# Antibody Fv designs against an ankyrin repeat domain-containing protein from Bdellovibrionales

Target sequence: MLKGFNSDVEFDGRTYHVQTEDWGQRNPFLVSRVFLHGAVLRTLKTSYTDVLPEALAKDKQALHLAMELQHQKILDLLLSGKLVN

Starting Fv, with each chain numbered sequentially: VH: EVQLQESGPSLVKPSQTLSLTCSVTGDSRDTESWSWIRKFPGNKLEYMGYIKSDEKPYYHPSLKSRISITRDTSKNQHYLQLSSVTTEDTATYYCANWYLGYWGEGTLVTVSA VL: DIVLTQSPATLSVTPGDSVSLSCRASQSVIFLLHWYQQKSHESPRLLIKYVKVLESGIPSRFSGSGSGTDFTLSINSVETEDFGMYFCQQLVSKNVTFGGGTKLEIK

Co-folded model of the target and the binder:
């Protein structure tokens, strides 16, 4: 239940919204979505233990840094043109 | 604040078992995993292993056949046993929490005939 | 095991100098890297978590940077209390490892 990331990105004359959320310990996933005009174009769902060792999966600082890294990765893919056709 | 203190013998003979105790005191907030680390002459640090709150330990593969880490939650104590020691096990031994950086003062254990 | 190689082994400086200490990993540790200071006759002290997050009570002259396999600890204007050993540590693997250390000593 950590504070997520939101970014608006201009690419190829379009404005995309990218959101990364923490779904919390009861549903331990970091979920990124890319929106265009309110429609979801892509979803990336990553479990806590896919990105962090089990011992760190409850560490709020580690989770927040993992969310930031995932968010930036999606932004980079979008700006490079590799995420949308 | 959490405080950790190692205790045990400072001299152990080769082939014997090194036994150390880590006592955790201070703030009522305990971490769930406790580690043992040693520092050899020459400043090399070796992570030995840890024990989780569910009493499931993890050991460095090079020590797996000789090491045992256990805990007594009622005493807030964690124990290291290292069997069949040699002079190469001479080191300063520390207990610590796994990732928060609280370290004990360390205890020098010399293995000598 | 993930090998952490620290360089230089020894760094001799005068108080007031700014320095950088290197830690290189044999494979990516992402951001799961910590820095420790150990002065003579003391236990290691956690300085920096997760590459760049200063631990509470650590002076702002300390900073960390890097990602993946290459990491740097920087000290802006070294003070006499900063001399000692510095270690990096990775937490990507449950087989936690430390670097061999860098000794920061007075010139």
């Amino acid at each position: 239940m950590l504070k997520g990331f939101n970014s608006d990105v201009e690419f190829d004359g379009r404005t995309y919204h990218v959101q990364t959320e923490d779904w919390g310990q009861r549903n331990p996933f970091l979920v990124s979505r890319v929106f265009l005009h309110g429609a979801v174009l892509r979803t990336l769902k990553t479990s806590y233990t896919d990105v962090l060792p089990e011992a760190l999966a409850k560490d709020k600082q580690a989770l927040h840094l993992a969310m930031e890294l995932q968010h930036q990765k999606i932004l980079d893919l979008l700006l490079s043109g590799k995420l949308v056709n | 604040e959490v405080q950790l203190q190692e205790s045990g013998p400072s001299l152990v003979k080769p082939s014997q078992t090194l036994s150390l105790t880590c006592s955790v005191t201070g703030d009522s907030r305990d971490t769930e995993s406790w580690s043992w680390i040693r520092k050899f002459p020459g400043n090399k640090l070796e992570y030995m292993g840890y024990i989780k709150s569910d009493e499931k330990p993890y050991y460095h593969p090079s020590l797996k056949s000789r090491i045992s880490i256990t805990r007594d939650t009622s005493k807030n104590q964690h124990y290291l046993q290292l069997s069949s020691v040699t002079t190469e096990d001479t080191a300063t031994y520390y207990c610590a929490n796994w990732y928060l950086g609280y370290w004990g003062e360390g205890t020098l254990v010399t293995v000598s005939a | 095991d993930i090998v952490l190689t620290q360089s230089p082994a020894t760094l001799s400086v005068t108080p007031g100098d700014s320095v950088s200490l290197s830690c290189r990993a044999s494979q990516s540790v992402i951001f799961l890297l910590h820095w420790y200071q150990q002065k003579s006759h003391e236990s290691p002290r956690l300085l920096i978590k997760y590459v760049k997050v200063l631990e509470s009570g650590i002076p702002s002259r300390f900073s960390g940077s890097g990602s993946g396999t290459d990491f740097t600890l920087s000290i802006n204007s070294v003070e006499t209390e900063d001399f000692g050993m510095y270690f990096c540590q990775q937490l990507v693997s449950k087989n936690v490892t430390f670097g061999g250390g860098t000794k920061l000593e007075i010139k």

All structures and binding outcomes here were computed, and none was tested experimentally.

## 1. Heavy W98N

Variant heavy W98N had a predicted affinity similar to that of the starting design, which remained the running best. In CDR-H3, W98 had rested against target A55, whereas N98 made no lasting contact. The large ring apparently contributed little in this setting.

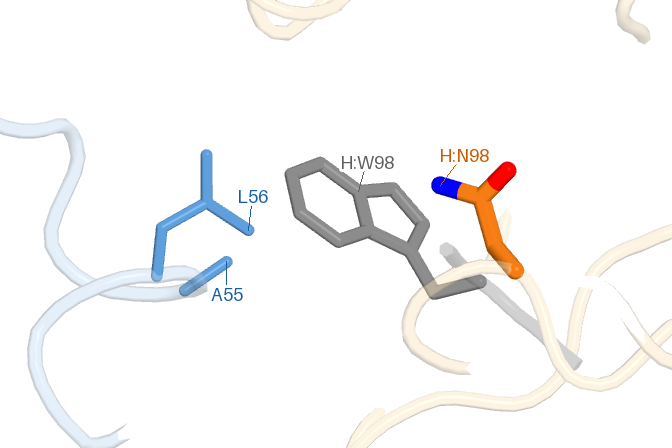
Heavy W98N beside target A55 and L56, with the old side chain in gray, the new one in orange and target residues in blue. Here and below, any dashes link polar atoms that lie close in one sampled model; the text follows the consensus of the predictions, so the two can differ.

## 2. Heavy Y99N, light V53L

The heavy Y99N, light V53L mutant looked like an improvement in the prediction and became the running best. Heavy position 99 gave up its packing against target L56. In CDR-L2, light V53 had only grazed target Q61 and L65, while the longer leucine settled against both. That reach may have helped, though the replacements were not tested separately.

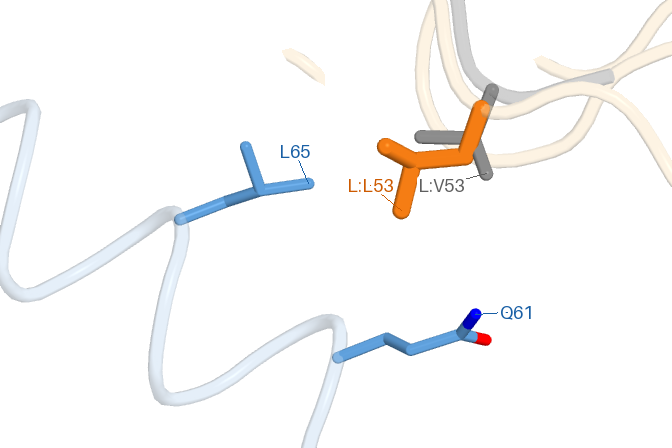
Light V53L with target Q61 and L65.

## 3. Heavy S33F

According to the prediction, the heavy S33F variant bound better than the running best, and it was carried forward. The small CDR-H1 serine had made no consistent contact, but phenylalanine lay against target E54 and A55. Salt bridges also formed from heavy E32 to target K58 and from heavy K52 to target E54. The ring probably filled empty space and steadied these neighboring charge pairs.

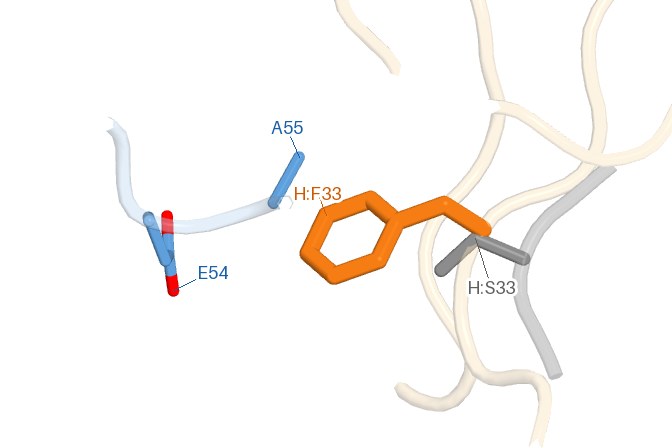
Heavy S33F with target E54 and A55, the old binder laid onto the new pose.

## 4. Light I30L, L32V

With light I30L and L32V, predicted affinity fell sharply, and the pair was dropped. In CDR-L1, I30 had brushed target L69, and L32 had nestled against target L52, P53 and L56. The variant could not be placed confidently on the target. The shorter valine may have fallen short of that hydrophobic patch, though I30L could also have contributed.

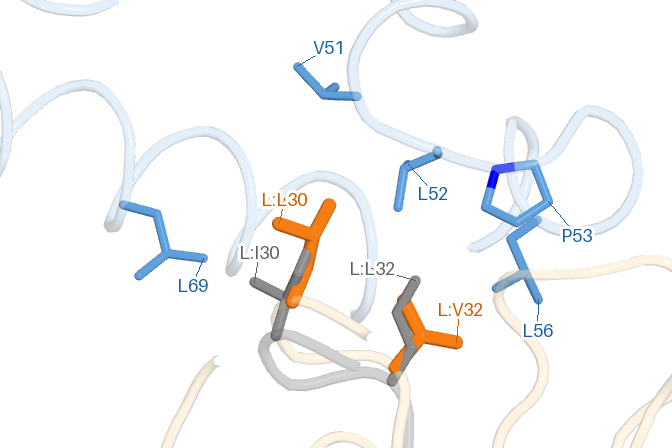
Light L32V and I30L near target L52, P53, L56 and L69.

## 5. Light L53F

As far as predicted binding went, light L53F was detrimental, so leucine stayed. Leucine had touched target Q61 in this comparison, and phenylalanine touched both Q61 and L65. The contacts did not explain the loss, although a rigid ring may have fitted this helix surface less comfortably.

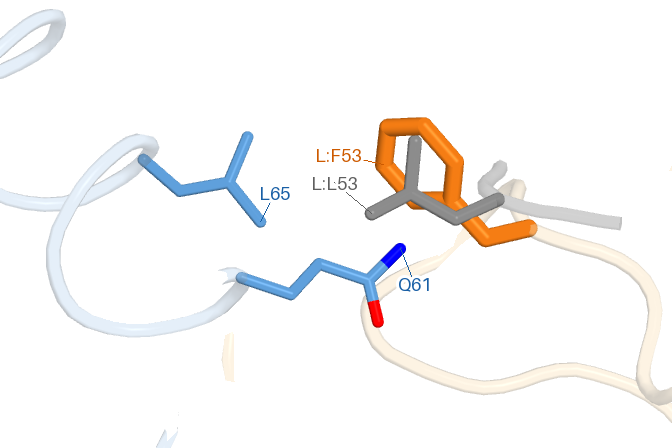
Light L53F with target Q61 and L65.

## 6. Heavy N99D, light Y50K

Variant heavy N99D, light Y50K had far lower predicted affinity and was discarded. Heavy N99 had hydrogen-bonded to the target A55 backbone and touched L56. Light Y50, in CDR-L2, had hydrogen-bonded to target D59 and lain against D59, Q61, A62 and L65. No reliable pose emerged. Lysine lacks tyrosine's flat packing face, and aspartate's side chain cannot donate a hydrogen bond as asparagine's does, so either could have hurt.

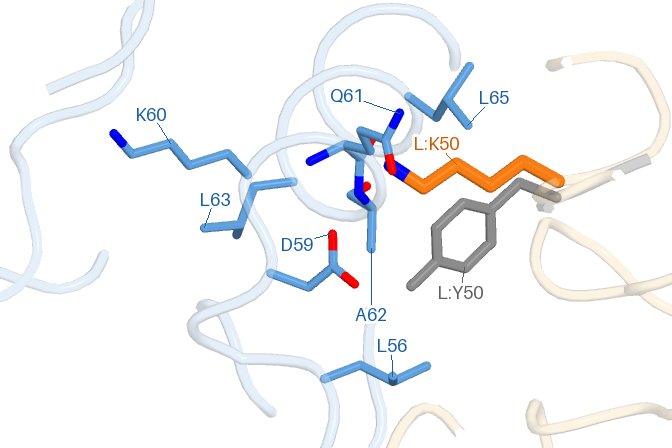
Light Y50K near target D59, Q61, A62 and L65, the variant laid onto the earlier design's pose.

## 7. Heavy W98N, light V92A

The heavy W98N, light V92A mutant looked like a step forward in the model and became the running best. Heavy N98 replaced tryptophan's packing on target A55 with a hydrogen bond to its backbone. Light position 92, in CDR-L3, only skimmed target P53 before and after, while light F31 gained contact with target A62. Since W98N alone had been neutral in design 1, the benefit may have depended on V92A or the replacements adopted in between.

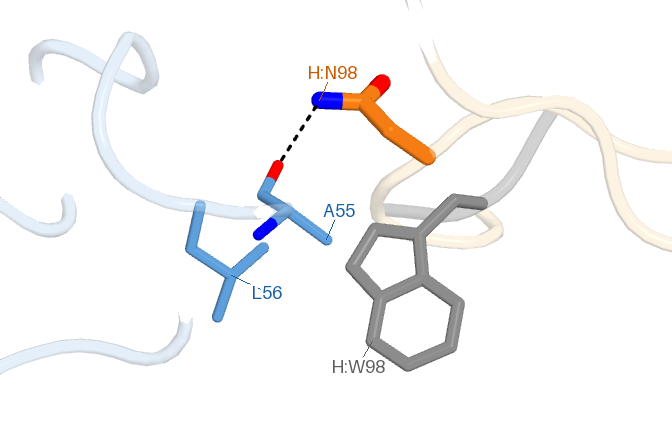
Heavy W98N with target A55 and L56.

## 8. Heavy N99G, light L91F

The heavy N99G, light L91F variant was predicted to bind much worse than the running best and was set aside. Glycine lost the hydrogen bond from heavy N99 to target D59. Light position 91, in CDR-L3, still met target L56, now joined by light Y50. However, heavy N98 lost its bond to the target A55 backbone, and light F31 left target A62. A looser heavy loop or a bulkier light residue could have shifted the fit.

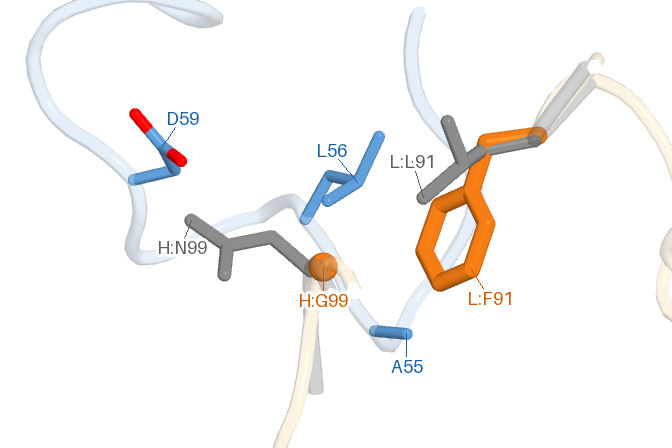
Light L91F and heavy N99G with target A55, L56 and D59.

## 9. Light L53V, L91F

When the binder carried light L53V and L91F, its computed affinity dropped steeply, and neither was kept. Valine barely reached target Q61 and L65, where leucine had packed. F91 preserved the contact with target L56. A second large loss involving L91F suggested that the ring was too bulky, though it was never tried alone.

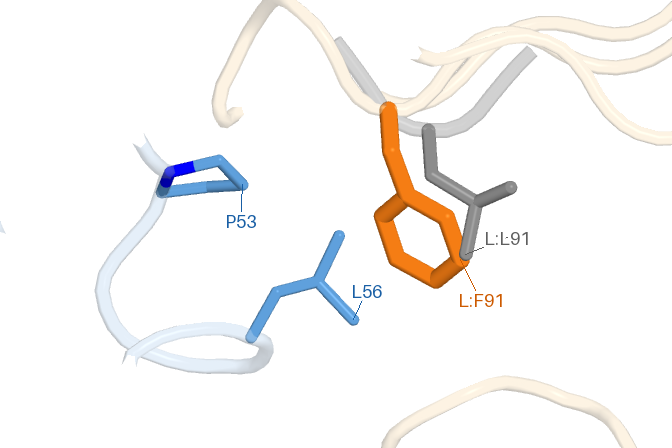
Light L91F with target P53 and L56.

## 10. Light F31S, L32R, Y50F, L53V

For predicted binding, light F31S, L32R, Y50F and L53V together were highly detrimental, and the running best stood. Light F31 had covered target L52, A62, L65, A66 and L69, with light L32 against target P53. The variant's position on the target was uncertain. It removed that ring, put a charge beside a hydrophobic patch, deleted the hydroxyl that bonded to target D59 and shortened light position 53. No single cause could be isolated.

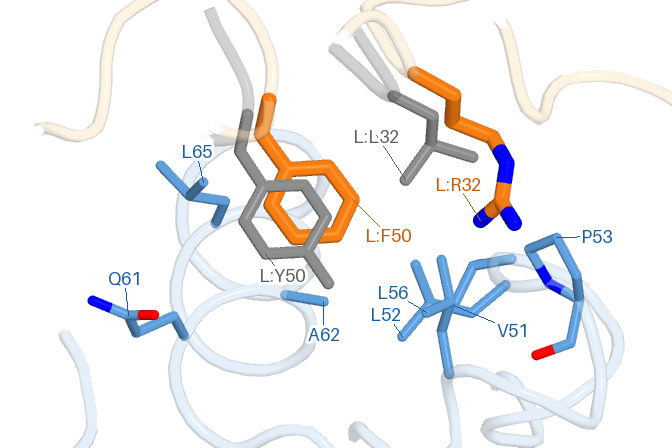
Light Y50F and L32R near target L52, P53, Q61 and L65, the variant laid onto the earlier design's pose.

## 11. Light F31W, L91M

Variant light F31W, L91M had much lower predicted affinity and was not retained. The model found no convincing pose to replace the one with light F31 on the target's hydrophobic helix face and light L91 on target L56. Both replacements were hydrophobic, which suggested that size or shape mattered at one or both sites.

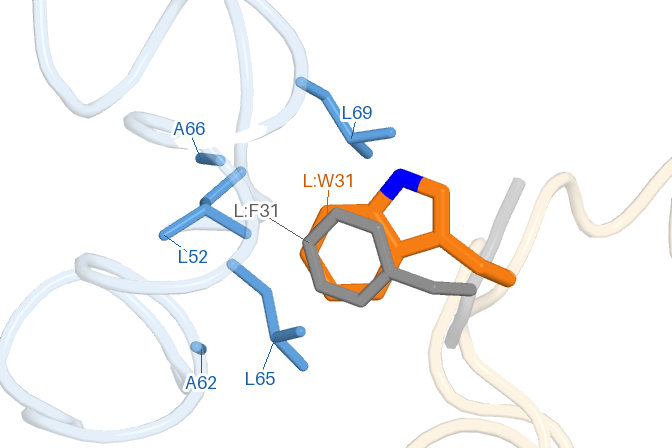
Light F31W with target L52, A62, L65, A66 and L69.

## 12. Light L32Q, L91F

The light L32Q, L91F mutant looked like a big step backward in the prediction and was dropped. The leucines had contacted target P53 and L56, respectively, and the variant had no dependable pose. A polar amide probably suited this nonpolar surface poorly, but L91F had already accompanied large losses.

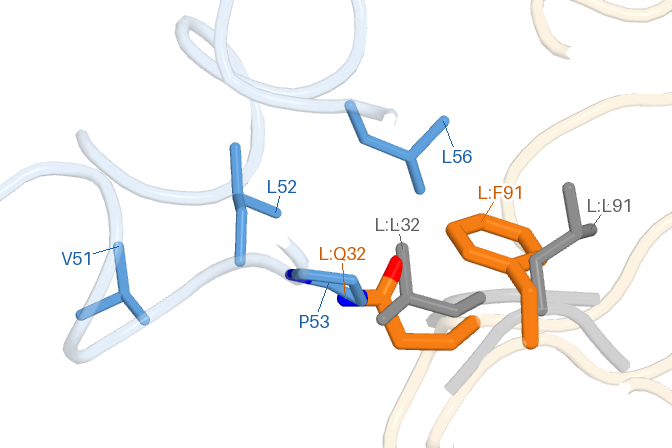
Light L32Q and L91F near target L52, P53 and L56, the variant laid onto the earlier design's pose.

## 13. Light K49T

According to the prediction, the light K49T variant bound far worse than the running best, so lysine stayed. This framework residue had hydrogen-bonded to target Q61, which threonine hardly touched. Heavy N98 also lost its bond to the target A55 backbone. Lysine's long reach appeared to help hold the wider interface in place.

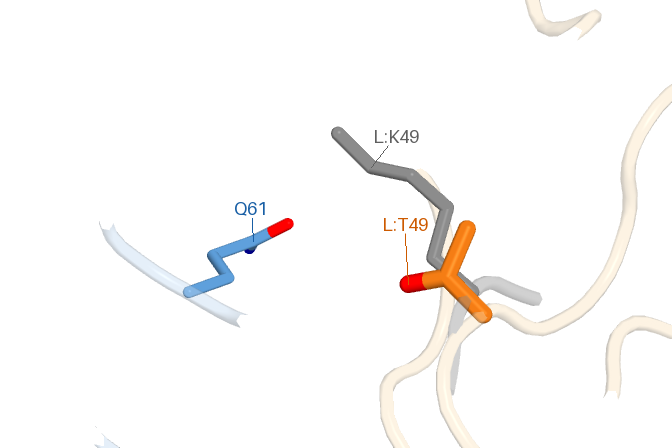
Light K49T with target Q61.

## 14. Heavy E32D, E55D, L100F, light I30T

With heavy E32D, E55D and L100F plus light I30T, predicted affinity rose, giving a new running best. Heavy D32 kept the packing and salt bridge with target K58. In CDR-H2, heavy E55 had sat near the like-charged target E54, while the shorter aspartate stayed clear. Heavy position 100 made no persistent contact either way, and light T30 lost a marginal touch on target L69. Reduced repulsion was a plausible but unisolated explanation.

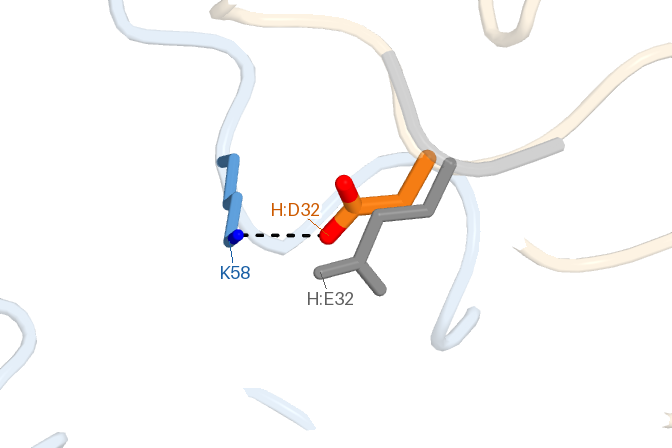
Heavy E32D with target K58.

## 15. Heavy D30K, F33W, light F31Y, L32H

In terms of modelled binding, heavy D30K and F33W with light F31Y and L32H were severely detrimental, and all were discarded. Heavy D30 had made no regular contact, but heavy F33 had covered target E54 and A55, and both light residues had met target L52. The variant could not be positioned with confidence. A larger heavy-chain ring or added polarity against the hydrophobic patch could have been responsible.

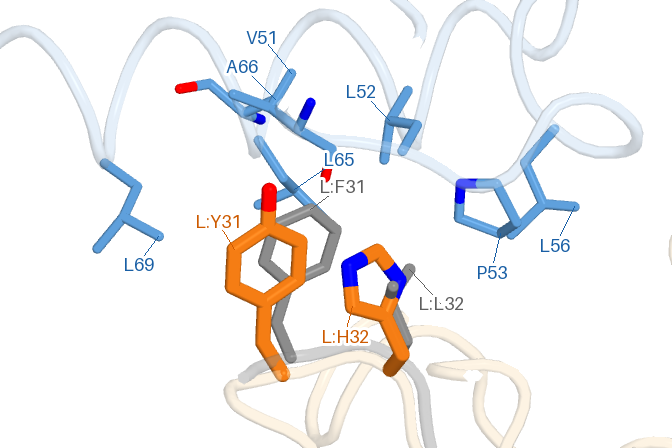
Light F31Y and L32H near target L52, P53, L65 and L69, the variant laid onto the earlier design's pose.

## 16. Light Y50S, L91Q

Variant light Y50S, L91Q had far lower predicted affinity, leaving the running best unchanged. No trustworthy pose was found. Serine kept a hydroxyl but probably could not reach target D59 or cover Q61, A62 and L65 as tyrosine had. Glutamine also put a polar group where leucine had met target L56.

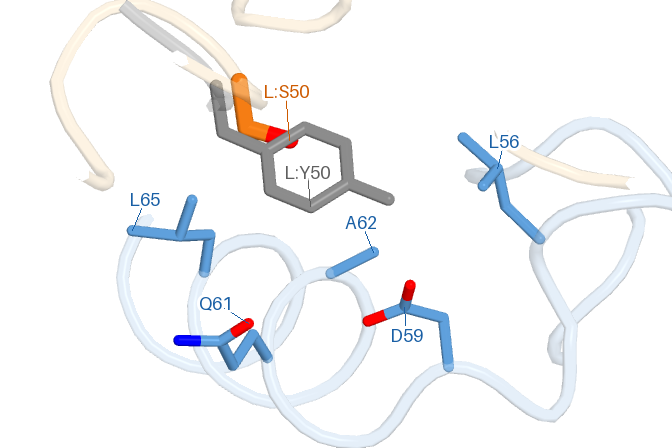
Light Y50S with target D59, Q61, A62 and L65.

## 17. Heavy D30S, P57T

The heavy D30S, P57T mutant looked like a wash in the prediction and was not adopted. Neither position, in CDR-H1 and CDR-H2 respectively, engaged the target steadily before or after, which probably explained the tolerance.

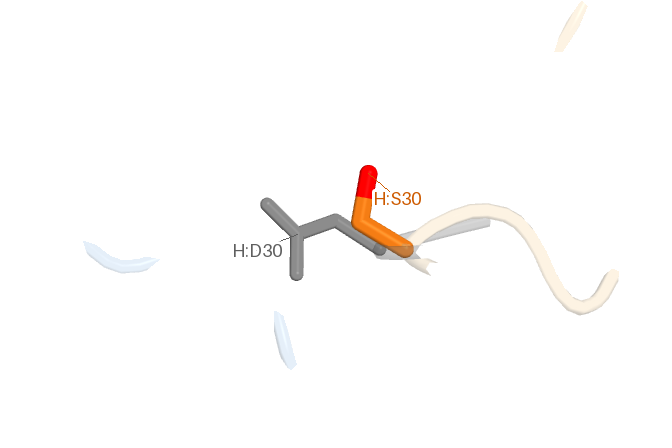
Heavy D30S, with no target residue close enough to be drawn.

## 18. Heavy F33V, N98W

The heavy F33V, N98W variant was predicted to bind worse than the running best and was not kept. V33 retained contact with target A55 but lost E54. W98 exchanged the bond to the target A55 backbone for packing on L56. Heavy D32 stopped packing against target K58, heavy N99 lost its bond to target D59, and light L91 left target L56. The tryptophan may have crowded its neighbors, though the smaller valine could share the blame.

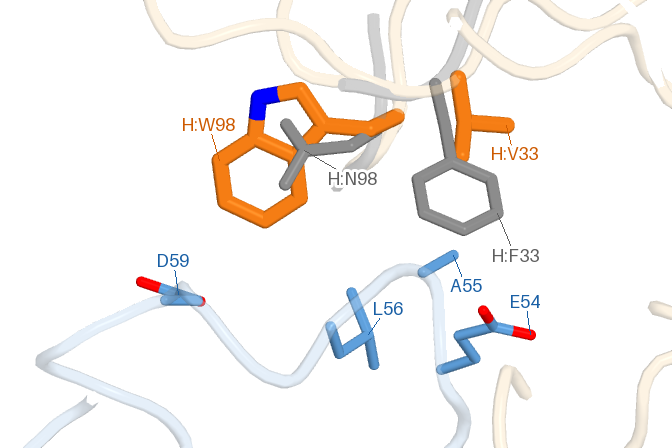
Heavy N98W and F33V with target E54, A55, L56 and D59.

## The final design and what the target favors

Design 14 was the best overall, with a confidently modelled interface and far better predicted binding than the start. It carried heavy E32D, S33F, E55D, W98N, Y99N and L100F, and light I30T, V53L and V92A.

Final sequence: VH: EVQLQESGPSLVKPSQTLSLTCSVTGDSRDTDFWSWIRKFPGNKLEYMGYIKSDDKPYYHPSLKSRISITRDTSKNQHYLQLSSVTTEDTATYYCANNNFGYWGEGTLVTVSA VL: DIVLTQSPATLSVTPGDSVSLSCRASQSVTFLLHWYQQKSHESPRLLIKYVKLLESGIPSRFSGSGSGTDFTLSINSVETEDFGMYFCQQLASKNVTFGGGTKLEIK

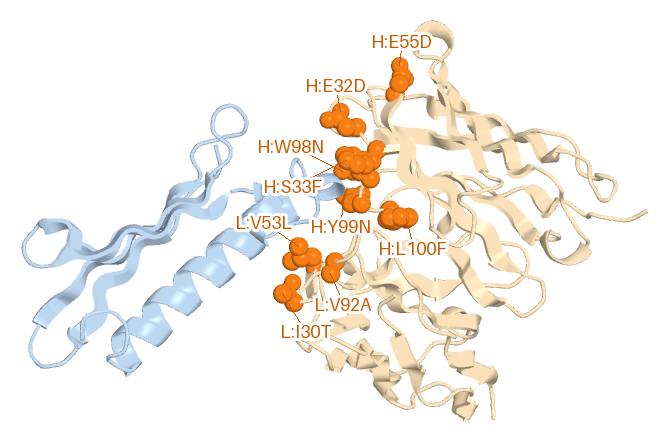
The final complex, with the target in pale blue, the binder in pale orange and side chains that differ from the start as orange spheres.

On the light chain, the predictions favored closely fitted hydrophobic side chains: F31 across target L52, A62, L65, A66 and L69, and leucines at 32, 53 and 91 against target L52, Q61/L65 and L56, respectively. Light Y50 supplied a packing ring and a hydrogen bond to target D59, while the long light K49 reached target Q61.

On the heavy chain, they favored phenylalanine at 33 over target E54 and A55, an acid at 32 for target K58, and K52 for target E54. Asparagines at 98 and 99 offered hydrogen bonds to the target A55 backbone and D59.

The predictions argued against shortening light K49, putting phenylalanine at light 53 and, less certainly, bringing an acid close to target E54. Every design that altered light 31, 32, 50 or 91 was predicted to bind far worse, although each carried more than one replacement.